Substitutions in a nanobody against an IS110 family transposase

The target was an IS110 family transposase from Erysipelotrichales, possibly a single domain of it: MMEGPIISIDVSNGNSHYILFEKNNKKVGGVHKINHDVEGFAHLKTDIKMLSDKVGEEVCVVYEATGVYTRPLQRFLEKNDIKKYIISPLESARKRKEGIHSKKTDKLDPIAISKVYYDRQ

The starting binder was this nanobody (VHH), with both chains numbered sequentially: QVKLEESGGGSVQAGGSLRLSCAASGHTISDYSVGWFRQVPGKEREGVARIDVDDGTIWYADSVRDRFTISQDNAKNTVYLQMNSLKLEDTAIYYCTLNYTPKGRLGNVKFVWGQGTQVTVSS

Structure prediction before any mutation:
């Protein structure tokens, strides 16, 4: 059951945008942007810790399977043993078909990504 | 671009206090989260304190909770870190950071680091 806090991450080439959620439909703060480098991942690590401390639960990092662009993020998450959920191409395609995304783009934004996670059965 | 200038570092005896300042220039800080990180040589930078710009949520690392206080003065475009009851292990280079959205560029949120200021705690 997909209920706990997450960070929804829109992964691009060399950078990511993300939003923190305490739970479904309850975001914390605004949109964050990091480069895929040591300094950017230090920011993400701090946000993960902050959110976990705030809600008292382990945070799950959620992102789309977008090929090679995700490799730096995946290495960071694995190195730090951070819980993750990777949205499959099938789940992404299903959500786009339902019209549950903010724009006519080739990938989901962080809000749409959070809905994929929380709406799972 | 936003430029950051840290000040207030220096040497202090254990148990003492220091106040770090981080003045931002070039843009207003009202649209971004502000924070402090520190780095001991040979170790990764670690988050120390953060203020979320949207709701004012404040976070502290466990190692500094109840000893350090982060604050900001939007009129002066400045972020502060009050460090009390300093310990030897607080010795590090302290960096302030901003994660901001330039006006009129909502899709291009960006973060900025200062050059760092040294804090040395001695017995």
């Amino acid at each position: 059951m997909m209920e706990g806090p997450i960070i929804s991450i829109d992964v691009s080439n060399g950078n990511s945008h993300y939003i923190l959620f305490e739970k479904n439909n309850k975001k914390v703060g605004g949109v964050h942007k990091i480069n895929h480098d040591v300094e950017g991942f230090a920011h993400l690590k701090t946000d993960i810790k902050m959110l976990s401390d705030k809600v008292g639960e382990e945070v799950c990092v959620v992102y789309e399977a977008t090929g090679v662009y995700t490799r730096p993020l995946q290495r960071f998450l694995e190195k730090n043993d951070i819980k993750k959920y990777i949205i499959s191409p099938l789940e992404s395609a299903r959500k786009r078909k339902e019209g549950i995304h903010s724009k006519k783009t080739d990938k989901l934004d962080p809000i749409a990504i959070s809905k994929v996670y929380y709406d799972r059965q | 671009q936003v430029k950051l200038e840290e000040s207030g570092g220096g040497s202090v005896q254990a148990g003492g206090s220091l106040r770090l300042s981080c003045a931002a220039s070039g843009h207003t800080i009202s649209d971004y989260s502000v924070g402090w990180f520190r780095q001991v040589p040979g170790k990764e930078r670690e988050g120390v304190a953060r203020i979320d710009v949207d709701d004012g949520t404040i976070w502290y690392a466990d190692s500094v909770r109840d000893r350090f206080t982060i604050s900001q003065d939007n009129a002066k475009n400045t972020v502060y870190l009050q460090m009390n009851s300093l310990k030897l292990e607080d010795t590090a280079i302290y960096y302030c950071t901003l994660n901001y959205t330039p006006k009129g560029r909502l899709g291009n949120v960006k973060f900025v680091w200062g050059q760092g200021t040294q804090v040395t705690v001695s017995s």

All structures and binding changes described here were predicted by computer, and none was measured in the lab.

On this prediction, N99F+T101Q+V109R would make binding weaker. In the starting binder's CDR3, N99 hydrogen-bonded to target H32, V109 lay against target H32 and K33, and T101 had no consistent contact. The mutant could not be placed reliably on the target. Phenylalanine cannot supply asparagine's hydrogen bond, but no single substitution could be blamed, and the starting binder remained the working design.

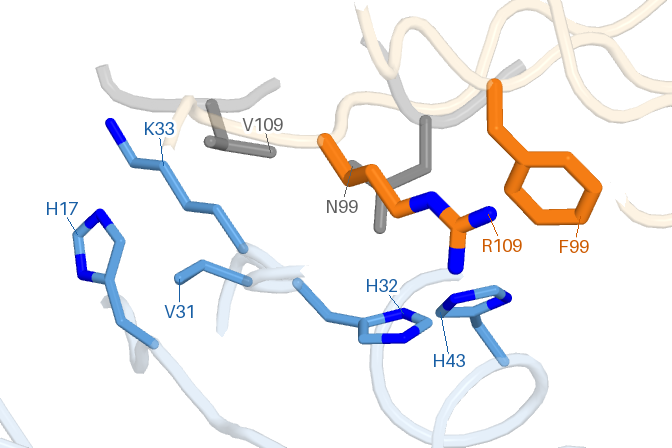
V109R and N99F near target H17, V31, H32, K33 and H43, with old side chains in gray, new ones in orange and target residues in blue. Only one of the repeated predictions is pictured each time, with dashes for its possible hydrogen bonds; the description keeps to bonds found in a majority of the models.

Modeling suggested that, upon S33I+D54Y+W59V, the binder lost much of its affinity. S33 in CDR1 had made no regular contact. In CDR2, D54 had touched target G29 and hydrogen-bonded to the backbone of G30, while W59 covered target T46, K49, M50 and D53 and hydrogen-bonded to D53. No credible complex emerged. Trading that broad ring for a small valine was a plausible cause, though not an isolated one.

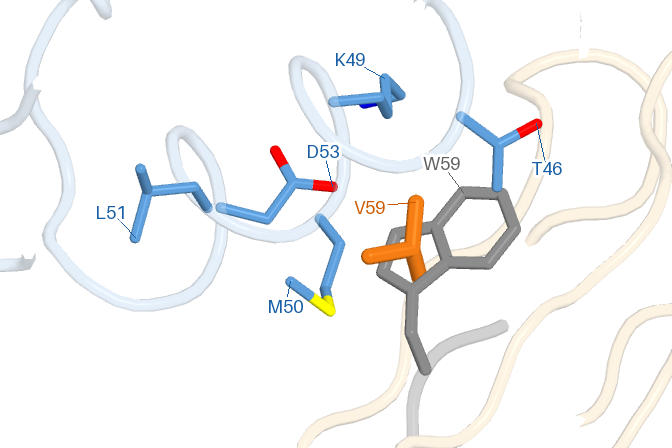
W59V beside target T46, K49, M50, L51 and D53.

Against the working design, L106F kept predicted affinity near baseline. This CDR3 leucine had no stable contact, and phenylalanine only grazed target V31. The binder shifted, bringing its R50 against target M50 but losing the D54 contacts and the N99 hydrogen bond. With no net benefit, L106 stayed.

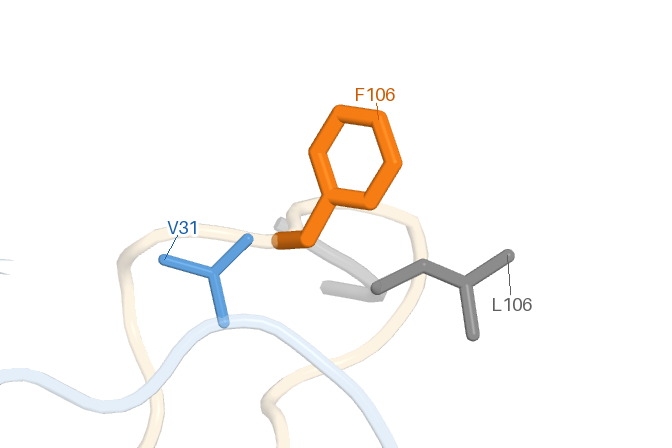
L106F near target V31, with the old binder laid onto the new pose.

When T97S was introduced, the model showed roughly steady binding. T97 in CDR3 had rested on target H43, which serine, one methyl group smaller, hardly reached. Binder R50 gained contact with target M50, while hydrogen bonds from D54 and W113 and the salt bridge from R65 to target D53 disappeared. These losses apparently mattered little overall, and threonine was retained.

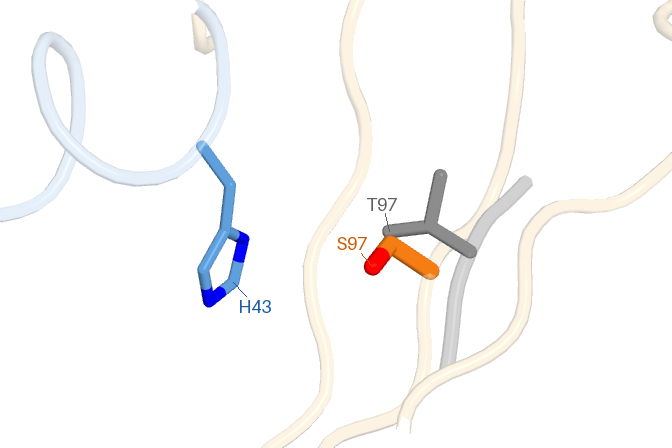
T97S beside target H43.

Introducing W59E gave a decline in predicted binding. The tryptophan's contacts with target T46, K49, M50 and D53 gave way to a complex too uncertain to interpret. This single substitution showed the value of W59: glutamate probably offered too little nonpolar surface for that stretch of helix, and it would bring a negative charge close to target D53.

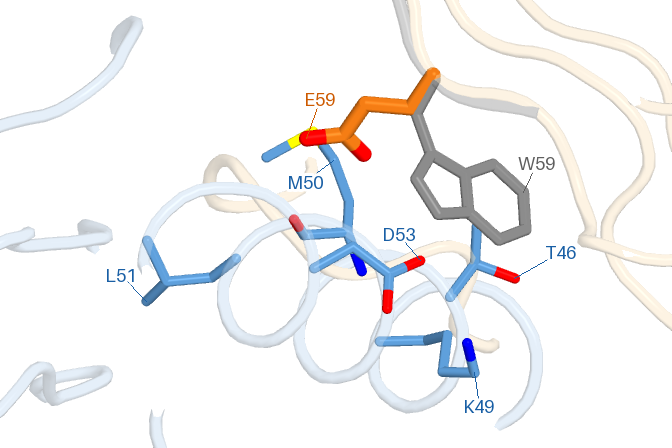
W59E beside target T46, K49, M50, L51 and D53, with the mutant laid onto the earlier design's pose.

R50Y+K110N sent computed binding sharply down. R50 in CDR2 had formed a salt bridge with target D47, whereas K110 in CDR3 only brushed target K33. The mutant found no dependable binding position. Loss of the charge pair seemed the likelier explanation, although the two substitutions were not separated.

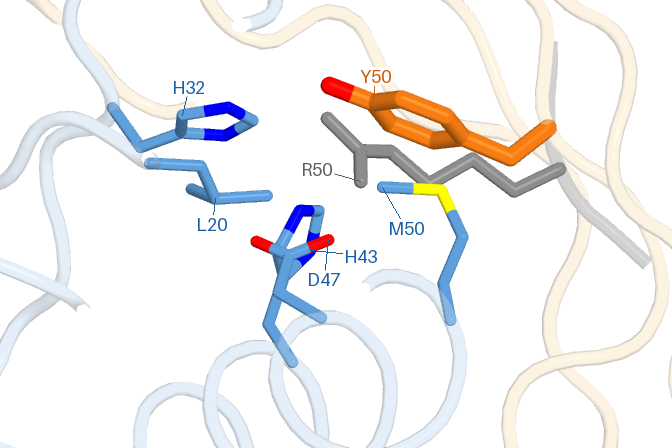
R50Y among target L20, H32, H43, D47 and M50.

V109A, on this prediction, would make binding stronger. Valine had contacted target H32 and K33. Alanine kept both and added V31, and binder R50 settled against target M50. Removing a branched side chain may have let CDR3 sit closer to this edge of the target. The mutant became the working design.

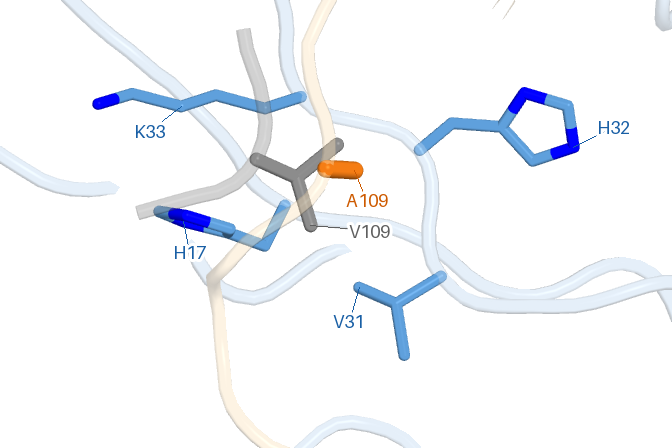
V109A near target H17, V31, H32 and K33.

Modeling suggested that N99M+K110E+F111W cost the binder a great deal of affinity. In CDR3, N99 had hydrogen-bonded to target H32, F111 had leaned on target H43, and K110 had no lasting contact. The mutant yielded no trustworthy complex and was dropped. Like the first mutant, it replaced N99 with a nonpolar residue, which cast suspicion on that change without proving it responsible.

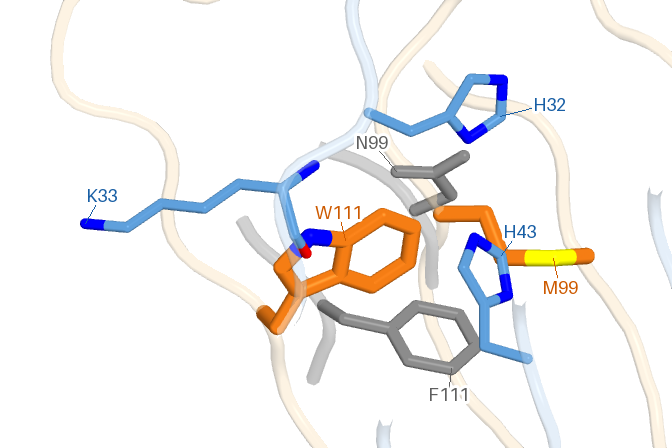
F111W and N99M near target H32, K33 and H43, with the mutant laid onto the earlier design's pose.

Relative to the working design, T101L+F111Y left predicted affinity about level. T101 had by now come to lie on target G30, while leucine just skimmed V31. Tyrosine kept the contact of F111 with target H43, added I34, E39 and G40, and hydrogen-bonded to D37. Binder R50 lost its contact with target M50. A wider footprint at one position did not make a better design, and neither substitution was kept.

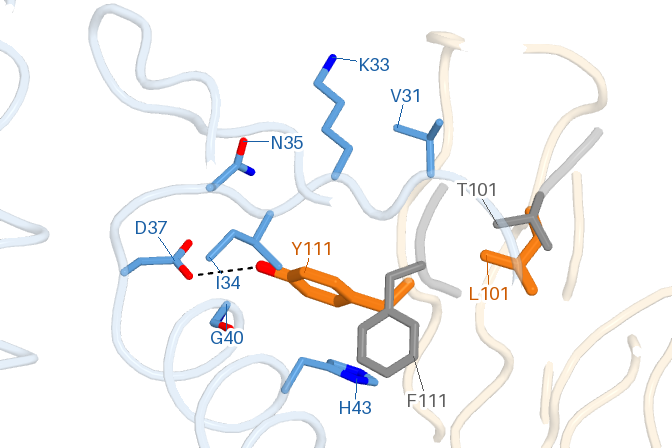
F111Y and T101L near target V31, K33, I34, N35, D37, G40 and H43.

With D52N+N108G+F111W introduced, the model showed tighter binding. Position 52 in CDR2 exchanged a slight contact with target V28 for one with M50. N108 in CDR3 had not engaged the target, while glycine came lightly against its H17, V31 and K33. W111 lay on target H43, as phenylalanine had. Glycine's close approach, the larger ring or the loss of a charge could each have helped. All three were carried forward, showing that W111 could be accommodated despite its earlier setback.

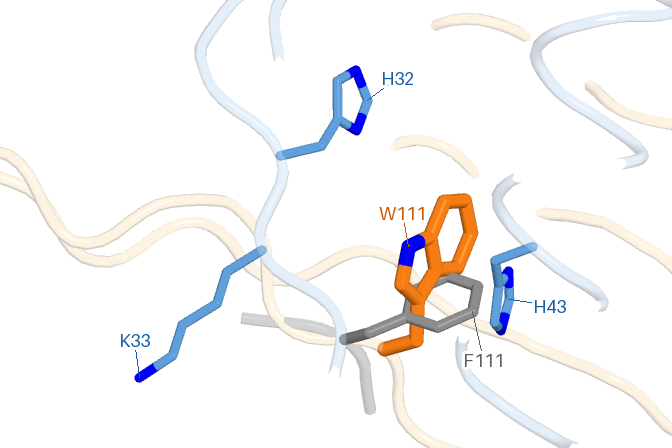
F111W near target H32, K33 and H43.

Introducing K110E brought an improvement in predicted binding. Lysine had made no sustained contact, whereas glutamate lay along target K33 and formed a salt bridge with it. Binder W111 also gained a hydrogen bond to target H43, while W113 lost one to target E39. Replacing a like charge with an opposite one was the natural explanation. The substitution joined the working design, having earlier been part of an unfavorable combination.

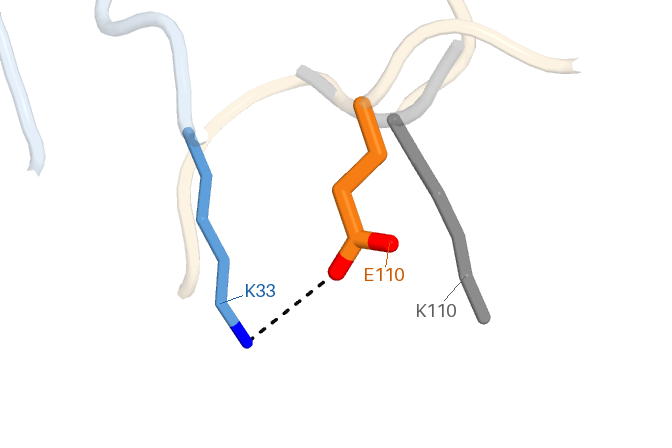
K110E beside target K33.

N52W took computed binding far below that of the working design. Asparagine had scarcely touched target M50, while tryptophan pressed against target L20, V28, M50 and K54. Elsewhere, the binder lost the hydrogen bonds from its G47 backbone to target T46 and from W111 to target H43, along with the packing of E110 on target K33. The bulky ring may have made its own contacts at the expense of the overall fit, so N52 stayed.

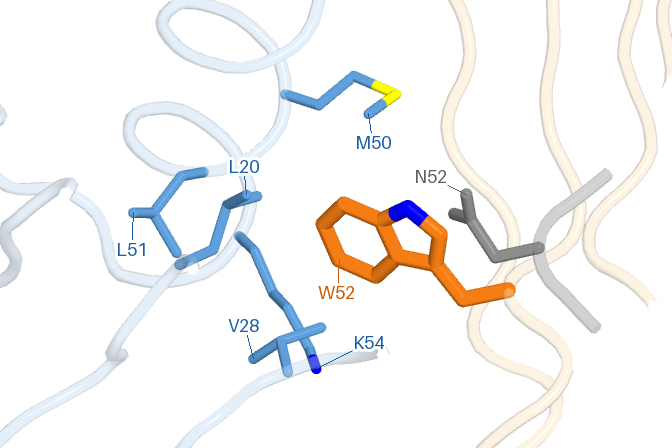
N52W among target L20, V28, M50, L51 and K54.

On this prediction, K103E would make binding little different. Neither residue at this CDR3 position contacted the target consistently, though binder N99 lost its hydrogen bond to target H32. Unlike the charge reversal at 110, this one had no partner within reach, and it was not adopted.

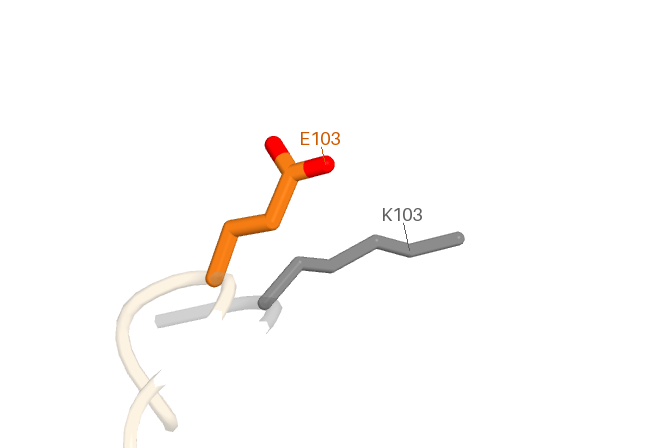
K103E, with no target residue close enough to be drawn.

Modeling suggested that, upon T97E, the binder suffered a large loss of affinity. Threonine's packing on target H43 was replaced by a hydrogen bond to it, but N99 lost its bond to target H32, and E110 lost both its packing and its salt bridge with target K33. Since serine had been tolerated, the length or charge of glutamate probably unsettled CDR3. T97 was kept.

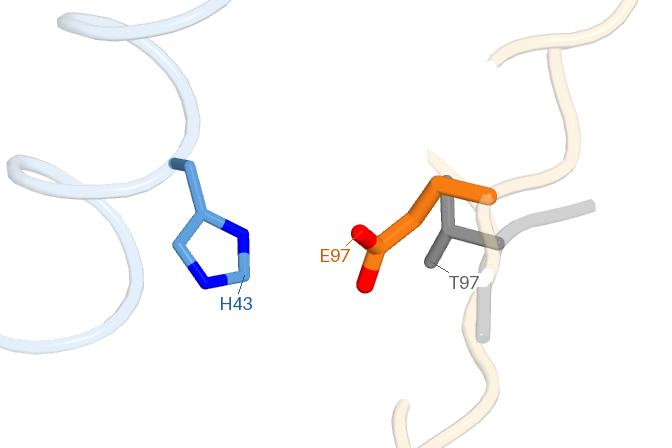
T97E beside target H43.

With the working design as the baseline, G108S+E110K lowered predicted affinity. G108 had lightly touched target H17, V31, H32 and K33, and serine held none of these contacts. Lysine at 110 gave up the salt bridge and merely grazed target K33. The backbone hydrogen bond between binder A109 and target V31 also went, as did bonds from binder G47 and W111. The result fitted the earlier benefit of E110, leaving the share due to serine unknown.

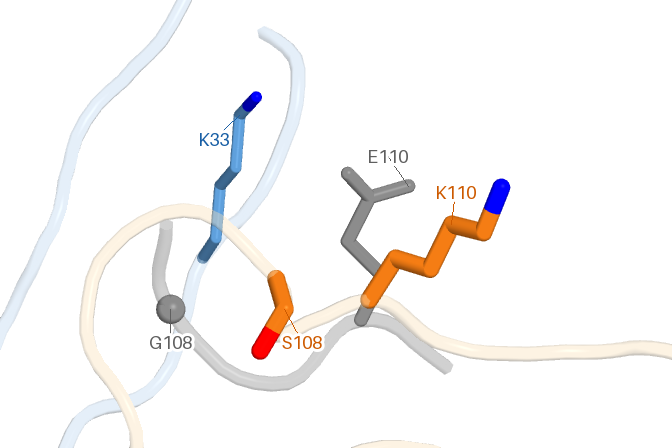
G108S and E110K near target K33, with the old binder laid onto the new pose.

When W59V+G108D was introduced, the model showed much looser binding. It removed both the ring covering target T46, K49, M50 and D53 and the glycine beside target H17, V31, H32 and K33, and no reliable complex remained. Every mutant lacking W59 had fared poorly, although aspartate at the close-fitting position 108 could also have contributed.

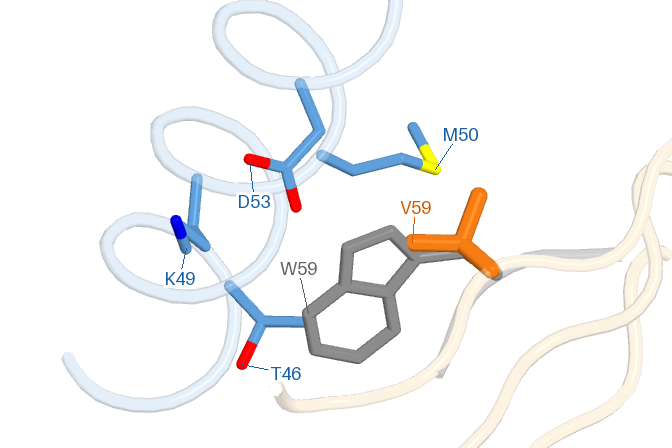
W59V beside target T46, K49, M50 and D53, with the mutant laid onto the earlier design's pose.

Introducing Y32G yielded a gain in predicted binding. Neither tyrosine nor glycine at this CDR1 position made steady contact with the target. The backbone of binder G107 gained a hydrogen bond to target H17, while R45 lost its packing on target E39, and G47 and W111 lost their hydrogen bonds. The contacts did not explain the gain, which may have come indirectly through loop shape. This became the working design.

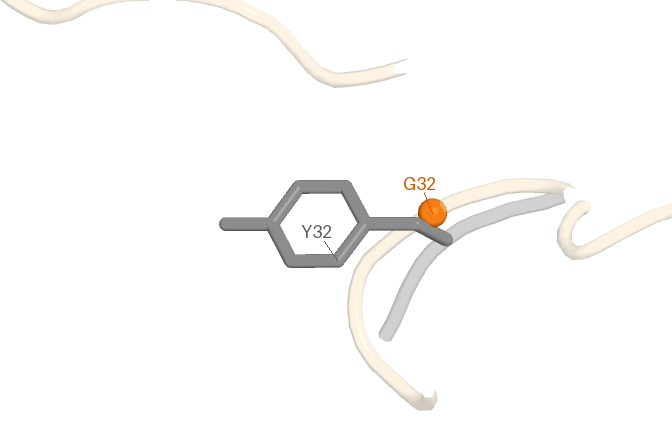
Y32G, with no target residue close enough to be drawn.

Y100L+A109R moved computed binding up. Position 100 in CDR3 had no regular target contact before or after. R109 kept the backbone hydrogen bonds that alanine had made with target V31 and K33 and added packing on H32, while the bond from binder G107 to target H17 was lost. Both substitutions were kept, with the credit undivided. Position 109 evidently did not have to be small: arginine, long but unbranched near the backbone, may have preserved the close approach while reaching H32.

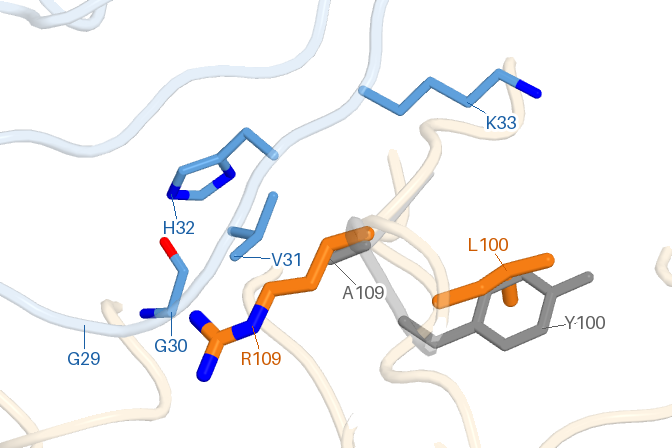
A109R and Y100L near target G29, G30, V31, H32 and K33.

That mutant was the best design overall, with a confidently modeled interface and far better predicted binding than the start. It carried Y32G+D52N+Y100L+N108G+V109R+K110E+F111W: QVKLEESGGGSVQAGGSLRLSCAASGHTISDGSVGWFRQVPGKEREGVARINVDDGTIWYADSVRDRFTISQDNAKNTVYLQMNSLKLEDTAIYYCTLNLTPKGRLGGREWVWGQGTQVTVSS

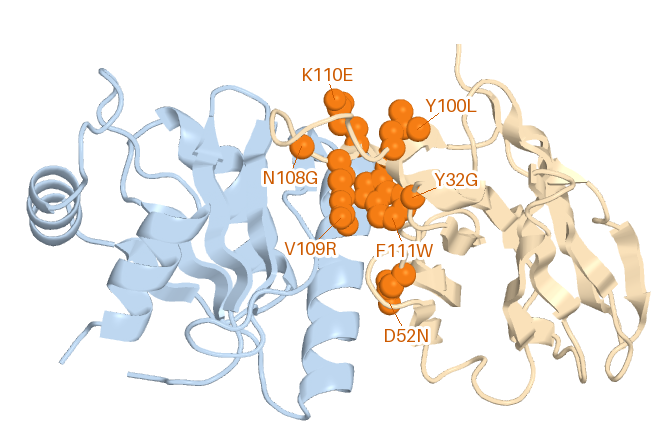
The whole final complex, with the target in pale blue, the binder in pale orange and side chains that differ from the start as orange spheres.

Against this target, the predictions favored a large aromatic residue at binder position 59, covering target T46, K49, M50 and D53, and a positive charge at 50, paired with target D47. Binder F37, T97, W111 and W113 gathered around target H43, with a small neutral side chain preferred at 97 and an aromatic ring suiting 111. Further salt bridges, never varied directly, joined binder E44, R45, D55, D62 and R65 to target K79, E39, K54, K49 and D53, respectively.

Along target V31 to K33, the predictions favored a closely fitting CDR3, with glycine at 108, alanine or arginine pairing through the backbone at 109, and glutamate at 110 facing K33, although the final model retained only its packing and not its salt bridge. They argued against replacing W59, putting a bulky ring at 52, placing glutamate at 97 or restoring lysine at 110, and, less certainly, against removing R50 or making 99 nonpolar. New local contacts were not enough when the rest of the interface loosened, and substitutions from a poor combination could still prove useful in another setting.